The starting design is an 89-residue helical minibinder set against a KOW domain-containing protein from Ktedonobacter.

Target sequence: MAEEQLQLGDRVQVIGQWPKGAKGKITRFVNDSSYAESLALVVFDRPHRLKGTVYPSSWYKPGKLQRI

Starting binder: SEDKLFEEIIALLDEMIKEAKGRSSNAVLEKLAKKIIKLAKEMENEEAPEFVKKVKRAVKSFKNRKYRIALVQVLLQDFLDIAEEKEEQ

Predicted starting complex, target first:
Amino acid sequence: MAEEQLQLGDRVQVIGQWPKGAKGKITRFVNDSSYAESLALVVFDRPHRLKGTVYPSSWYKPGKLQRI
Amino acid sequence: SEDKLFEEIIALLDEMIKEAKGRSSNAVLEKLAKKIIKLAKEMENEEAPEFVKKVKRAVKSFKNRKYRIALVQVLLQDFLDIAEEKEEQ
Repeated sequence: MAEEQLQLGDRVQVIGQWPKGAKGKITRFVNDSSYAESLALVVFDRPHRLKGTVYPSSWYKPGKLQRI
Repeated sequence: SEDKLFEEIIALLDEMIKEAKGRSSNAVLEKLAKKIIKLAKEMENEEAPEFVKKVKRAVKSFKNRKYRIALVQVLLQDFLDIAEEKEEQ
């Protein structure tokens, strides 16, 4: 199980979500009292385009990330 | 068509992300969320109801300015999962 203790600076791969297989580094965590889990900001090794918008980074639930 | 619904929802989610980053009021984000919910309910995809539930829950966190940006991006990712099952290329 790849859910364990992701930390700032970890290199990760996005699992099963857009952009599929993208790699990057975790640079931030945020949380909210209404949600059980934090969210992680992944800065991609290169920016990714979705329908005209370029995303150099995106937010994910930790369960969608695998440490590499 | 469902392709049109998919495109419209992605566009609204993208707009929501931009508005969240721009520090727009909760009311602006709630209005976009209502449009997304309405369109998602018109989808025949069996995963759309769960997505609607996620959007409704996210509205409760729109007052948390940092978290809402992350949350709306997660909503986009979750919606793309639904759409990708139909557009495998």

All structures and outcomes here come from prediction, and none has been measured.

The binder's fourth helix makes most of the contact, lying across the target's Leu39, Ser58, Trp59 and Tyr60 and reaching its Gln17, Trp18 and Leu50. Helix 3 and the following loop meet target Asp32 and Tyr35, while helix 1 touches target Thr53 and Tyr55. Each variant is built on the best design so far, the parent sequence, and compared with it. Substitutions are always in the binder.

## Variant 1: Mostly helix 4

With Lys18Gln, Tyr67Ala, Ala70Arg and Leu80Tyr, the variant is predicted to bind far more weakly than the parent sequence. It has no reliable pose to inspect. Alanine removes the ring that rested on target Val30, Tyr35 and Leu39, and arginine brings bulk and charge beside target Trp59. Either could hurt, but the effects cannot be separated.

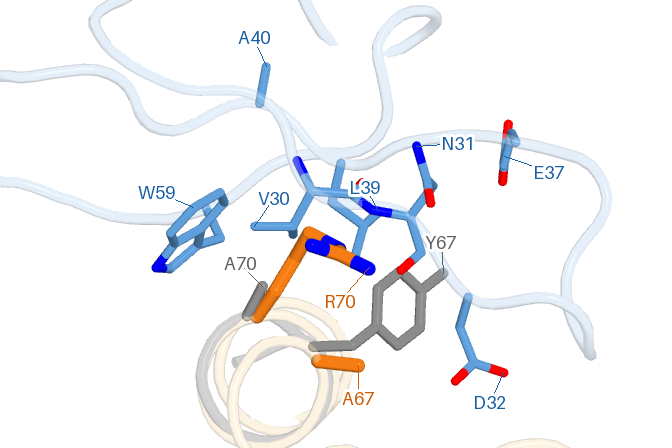
Tyr67Ala and Ala70Arg laid onto the earlier pose, with old side chains gray, new ones orange, and target residues including Val30, Leu39 and Trp59 blue. Here and below, any dashes link polar atoms that lie close in one sampled model; the text follows the consensus of the predictions, so the two can differ.

## Variant 2: A ring at 73

The Gln73Phe variant engages the target far more strongly in the prediction, and becomes the parent sequence. Glutamine hydrogen-bonded to target Ser58 and the Trp59 backbone, whereas phenylalanine lies against target Tyr55 and Ser58. Covering that aromatic surface probably outweighs the lost polar bonds. Binder Ile10 also settles against target Leu50 and Lys51.

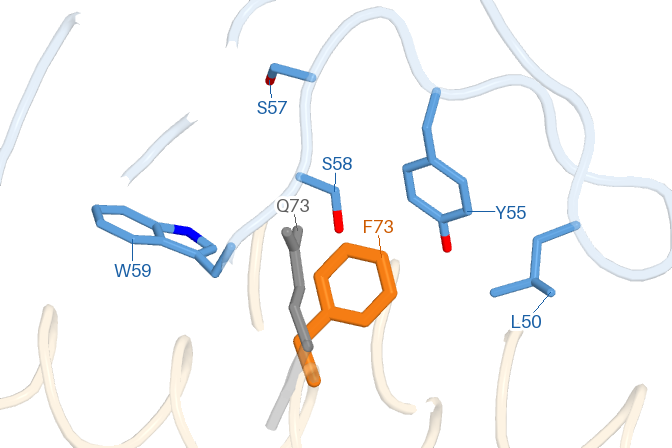
Gln73Phe beside target Tyr55, Ser58 and Trp59.

## Variant 3: Lysine in helix 3

Given Ser61Lys, predicted binding drops sharply. Neither side chain makes a lasting target contact here, so the cause may be indirect. Contacts shift nearby: binder Arg57 leaves target Tyr35, and binder Asn64 loses its hydrogen bond to the target's Asn31 backbone.

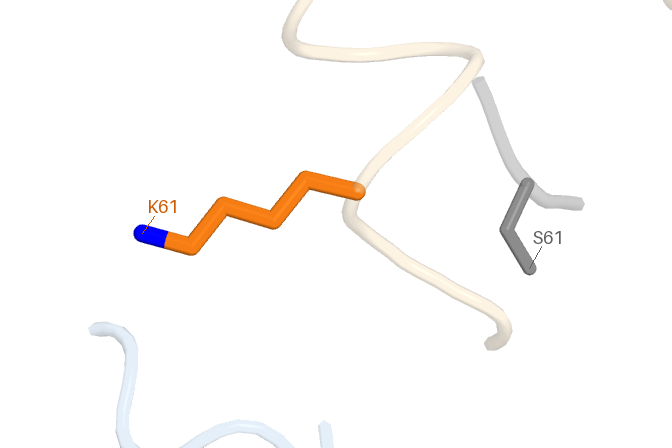
Ser61Lys, with the old binder laid onto the new pose and no target residue near enough to draw.

## Variant 4: A ring at 70

Against the parent sequence, Ala70Phe is expected to bind more weakly. The ring keeps alanine's contact with target Trp59 and adds Val30, but binder Leu71 and Val74 lose touch with target Leu39 and Tyr60, respectively. Its bulk may prop the helix away from the surface.

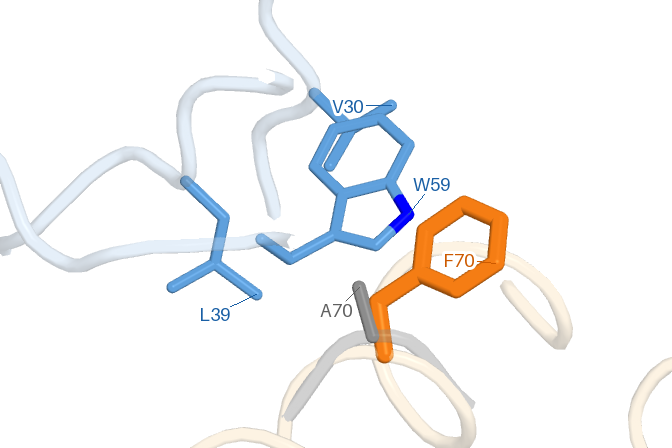
Ala70Phe with target Val30, Leu39 and Trp59.

## Variant 5: Acid to amide

The Asp3Gln variant is modelled as engaging the target about as strongly as the parent sequence, and is not kept. A salt bridge to target Lys51 gives way to a hydrogen bond and packing with the same lysine, suggesting that the charge is dispensable.

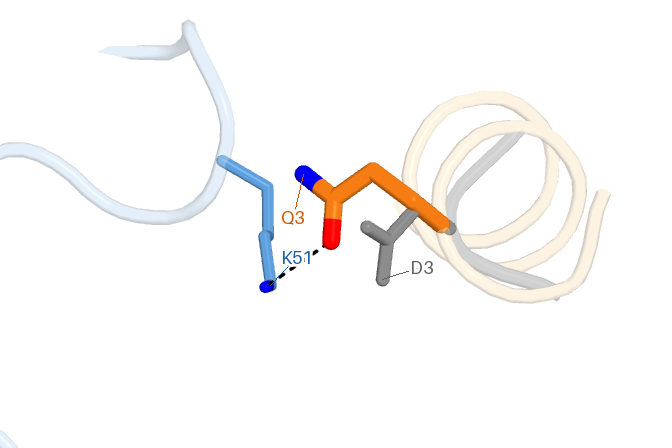
Asp3Gln next to target Lys51.

## Variant 6: Helices 1 and 4

With Glu7Ser, Asp14Gln, Ala70Pro and Gln77Asn, predicted binding rises, and all four carry forward. Binder Gln14 hydrogen-bonds to target Tyr55 and the Leu50 backbone, where the shorter aspartate made only glancing contact. Proline, often tolerated near the start of a helix, extends alanine's contact with target Trp59 to Val30 and Leu39.

Binder Asn77 gives up packing on target Gln17 and Trp18 but keeps the hydrogen bonds to target Ser58 and the Trp59 backbone. Position 7 still only grazes target Lys51. No one substitution can claim the gain.

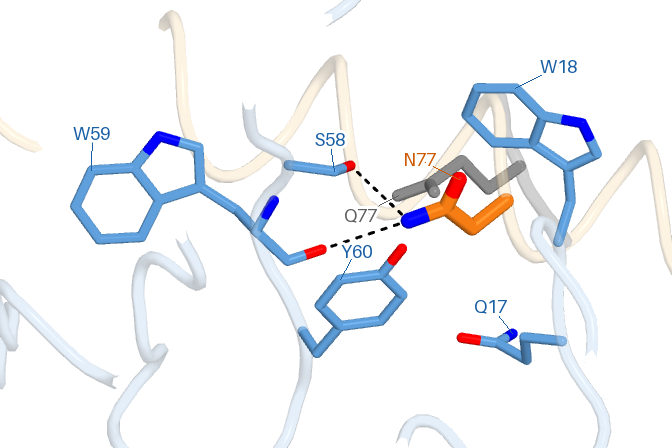
Gln77Asn among target Gln17, Trp18, Ser58, Trp59 and Tyr60.

## Variant 7: Histidine and charge changes

Ser7Asp, Leu39Val, Glu46Lys and Phe73His give about the same predicted binding, so the parent sequence stays. Histidine preserves the ring contacts with target Tyr55, Ser58 and Trp59 and adds a hydrogen bond to that serine. Binder Asp7 forms a salt bridge with target Lys51, while binder positions 39 and 46 remain off the interface. The added polar contacts come with no evident net benefit.

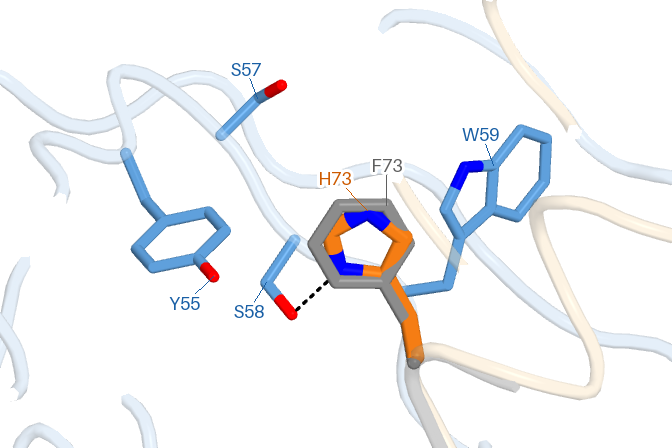
Phe73His against target Tyr55, Ser58 and Trp59.

## Variant 8: Along helix 4

The variant carrying Tyr67Val, Asp78Ser, Leu80Met and Glu84Arg is computed to engage the target less strongly. Valine reaches only target Leu39, giving up tyrosine's packing and hydrogen bonds around target Asn31 and Asp32. That may be the cost, since binder Ser78 and Met80 keep their predecessors' partners and position 84 had little contact to lose.

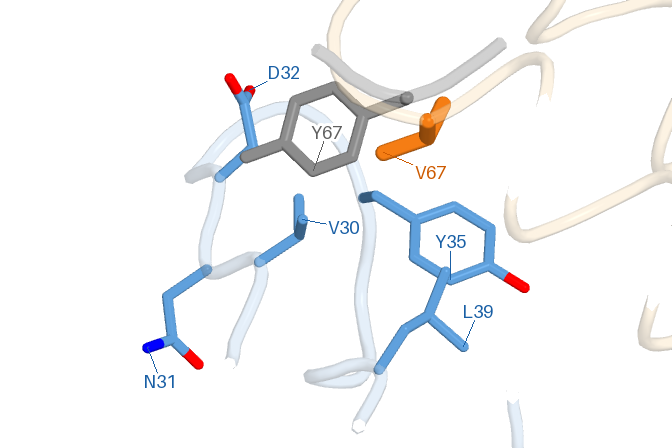
Tyr67Val near target Val30, Asn31, Asp32 and Leu39.

## Variant 9: Glycine, lysines and leucine

Given Arg23Gly, Glu30Lys, Ser61Lys and Tyr67Leu, predicted binding rises, making this the parent sequence. Binder Leu67 trades tyrosine's hydrogen bonds for packing against target Asp32, Tyr35 and Glu37. Binder Lys61, unlike the serine, reaches target Tyr35 and forms a salt bridge with target Glu37. Binder positions 23 and 30 make no lasting contact.

Ser61Lys fared badly on its own in an earlier background. Perhaps the smaller residue at 67 gives lysine access to a partner, though that pairing is not tested separately.

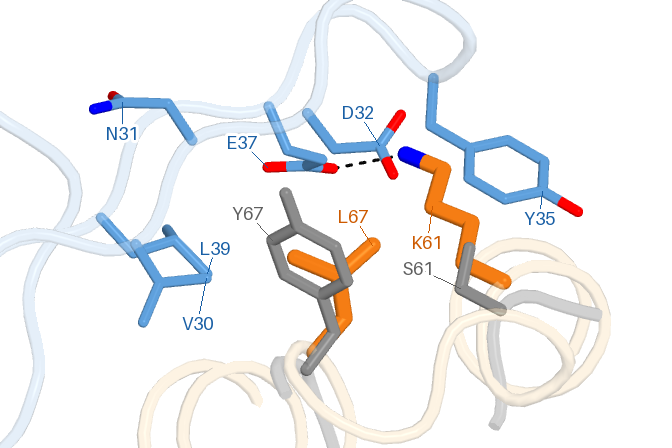
Tyr67Leu and Ser61Lys with target Asp32, Tyr35 and Glu37.

## Variant 10: Arginine in helix 1

Gln14Arg is predicted to bind more weakly than the parent sequence. Arginine hydrogen-bonds to target Thr53 and the Lys51 backbone, abandoning glutamine's bonds to target Tyr55 and the Leu50 backbone. It may be too long for the original site, and it brings positive charge near a target lysine.

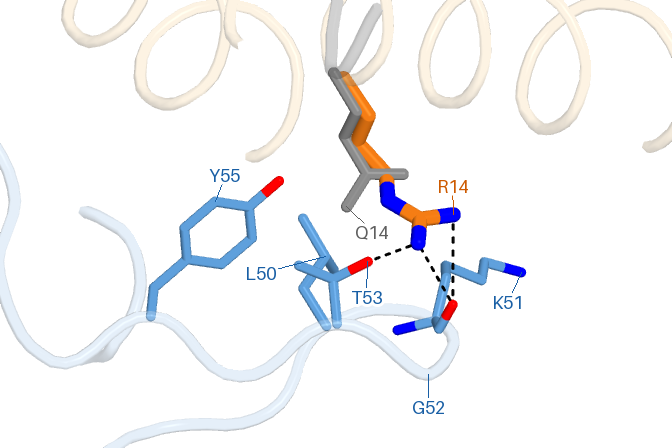
Gln14Arg beside target Leu50, Lys51, Thr53 and Tyr55.

## Variant 11: Exchanging polar and nonpolar

With Gln14His, Val74Gln, Asn77Ile and Glu88Trp, the binder is expected to engage the target far less strongly. Isoleucine packs broadly but cannot reproduce asparagine's hydrogen bonds to target Ser58 and the Trp59 backbone, possibly leaving those groups covered and unsatisfied. Tryptophan forfeits a salt bridge to target Lys20, and binder Gln74 exchanges target Tyr60 for Leu39 and Lys61. Histidine still bonds to target Tyr55. The damage may well be shared.

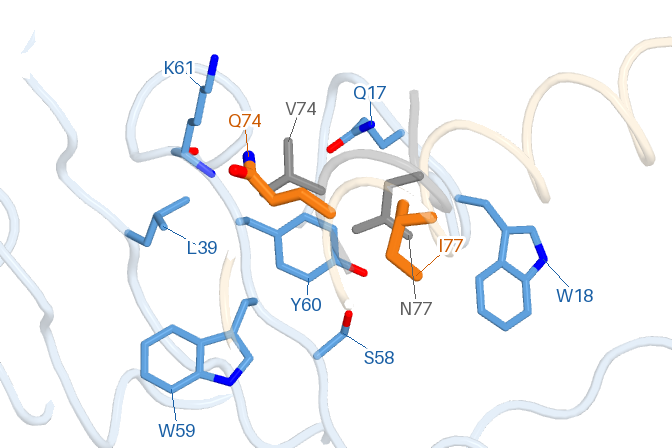
Asn77Ile and Val74Gln among target Trp18, Leu39, Ser58 and Tyr60.

## Variant 12: An added hydroxyl

Given Phe73Tyr, predicted binding stays about level, and phenylalanine is retained. Either ring rests on target Tyr55, Ser58 and Trp59. The hydroxyl finds no new partner, so the ring itself seems to be what counts.

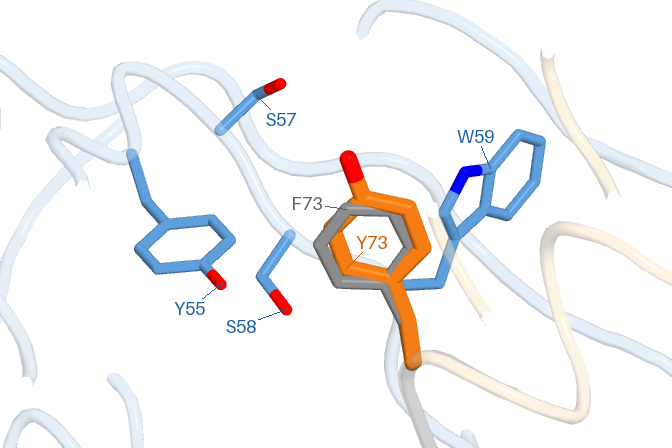
Phe73Tyr alongside target Tyr55, Ser58 and Trp59.

## Variant 13: Tyrosine in combination

Leu71Ile, Phe73Tyr, Asp78His and Glu84Asp together are predicted to bind much more weakly. Tyrosine was neutral alone, which points to the others or the combination. Binder Ile71 only brushes target Leu39, where leucine sat firmly, and histidine loses aspartate's hydrogen bond to target Gln17. Binder Asp84 keeps the salt bridge to target Lys20, but the one between binder Lys61 and target Glu37 disappears.

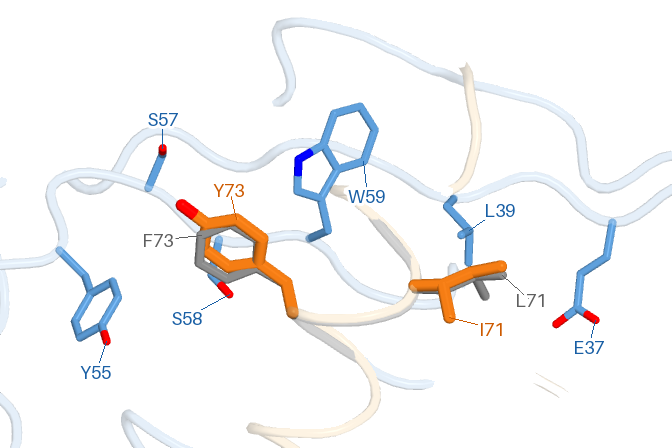
Phe73Tyr and Leu71Ile with target Leu39, Tyr55 and Trp59.

## Variant 14: Three lysines and an asparagine

The Lys60Tyr, Lys63Phe, Lys66Leu and Asn77Thr variant engages the target far less strongly in the prediction, and its placement is uncertain. The lysines made only backbone or glancing contacts, so their hydrophobic replacements may have little to bury against. Threonine may also be too short for asparagine's bonds to target Ser58 and Trp59.

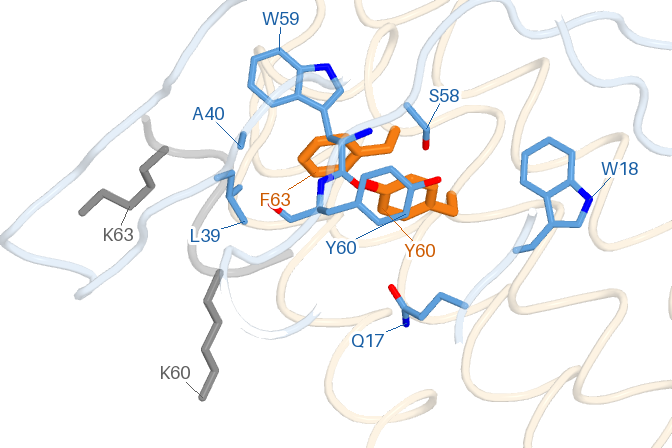
The Lys60Tyr and Lys63Phe variant laid onto the earlier pose, with target residues including Leu39, Ser58 and Trp59.

## Variant 15: Across the interface

With Gln14Asn, Leu67Arg, Pro70Val and Asp81Tyr, predicted binding falls steeply. No trustworthy pose emerges, so new contacts cannot explain why. All four original residues were engaged: glutamine with target Leu50 and Tyr55, leucine around target Tyr35, proline around target Trp59, and aspartate with target Gln17.

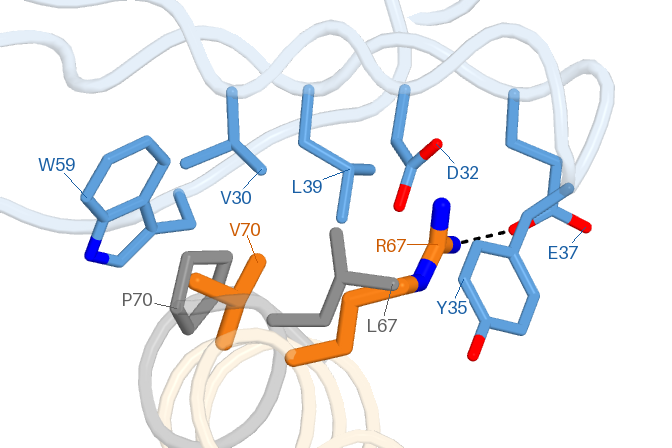
Leu67Arg and Pro70Val near target Val30, Tyr35, Leu39 and Trp59.

## Variant 16: Redistributing rings

Lys60Phe, Lys63Arg, Phe73Glu and Leu76Tyr give much weaker computed binding than the parent sequence. Glutamate leaves target Tyr55 and hydrogen-bonds much as the starting glutamine did, probably with an added cost for shielding its charge from water. Binder Phe60 gains packing on target Tyr35 and binder Tyr76 reaches target Tyr55, without rescuing the variant. Position 63 remains peripheral.

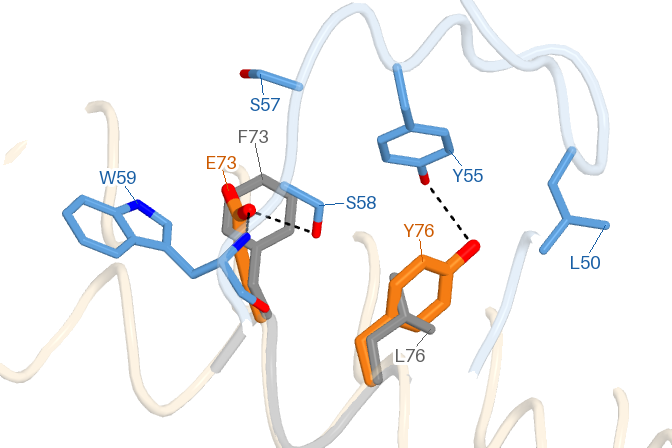
Phe73Glu and Leu76Tyr beside target Leu50, Tyr55, Ser58 and Trp59.

## Variant 17: Aromatic and branched residues

Carrying Lys60Trp, Lys66Tyr, Pro70Val and Asp81Thr, the binder is modelled as engaging the target far less strongly. Neither new ring finds a stable partner. Valine loses proline's contact with target Val30, and threonine loses aspartate's hydrogen bond to target Gln17. Binder Lys61 also parts from target Tyr35 and Glu37, so several losses plausibly add up.

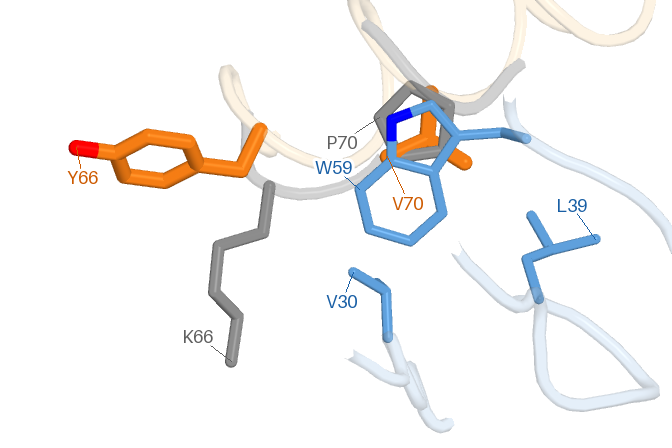
Pro70Val and Lys66Tyr with target Val30, Leu39 and Trp59.

## Variant 18: The loop and helix 4

Given Asn64Gln, Phe73Glu, Val74Leu and Glu84Gln, predicted binding drops sharply. Glutamate again gives up target Tyr55, consistent with a preference for a ring there, though other changes accompany it. Binder Gln64 switches from target Asp32 to Ser33, and the salt bridges to target Lys20 and Glu37 vanish. Leucine's added contact with target Leu39 and Lys61 apparently cannot compensate.

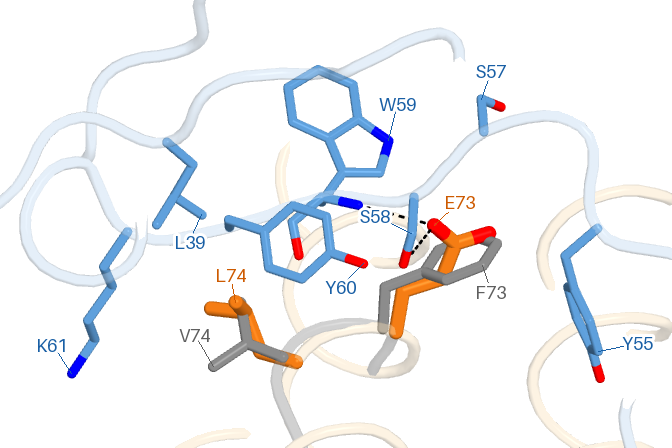
Phe73Glu and Val74Leu among target Leu39, Tyr55, Trp59 and Tyr60.

## What the target wants

The best design is variant 9, predicted to bind far more strongly than the start. It carries Glu7Ser, Asp14Gln, Arg23Gly, Glu30Lys, Ser61Lys, Tyr67Leu, Ala70Pro, Gln73Phe and Gln77Asn.

Final binder: SEDKLFSEIIALLQEMIKEAKGGSSNAVLKKLAKKIIKLAKEMENEEAPEFVKKVKRAVKKFKNRKLRIPLVFVLLNDFLDIAEEKEEQ

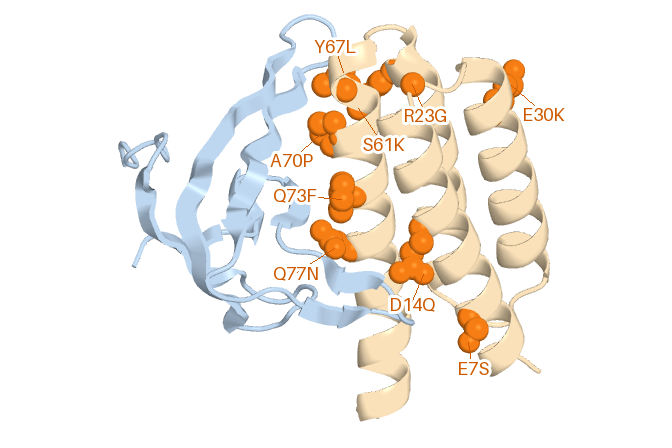
The final complex, with the target pale blue, the binder pale orange and side chains that differ from the start as orange spheres.

The predictions most clearly favor an aromatic ring at binder position 73, against target Tyr55, Ser58 and Trp59. Phenylalanine gives a large gain by itself, tyrosine matches it, and histidine appears tolerated. At binder position 14 they favor glutamine over arginine, bonding to target Tyr55 and the Leu50 backbone.

Other preferences rest on grouped substitutions and are less certain. They include a compact proline at 70 against target Val30, Leu39 and Trp59, and an amide at 77 for target Ser58 and the adjoining backbone. Lysine at 61 is favored alongside leucine at 67, where it can reach target Glu37. The best design also retains leucines at 76 and 80 against target Leu50, aspartates at 78 and 81 for target Gln17, and glutamates at 84 and 88 for target Lys20.

The predictions argue against glutamate at 73, bulk at 70, losing the amide at 77, and aromatic residues in place of the peripheral lysines. They do not reliably reward an extra contact, especially when neighboring residues lose theirs.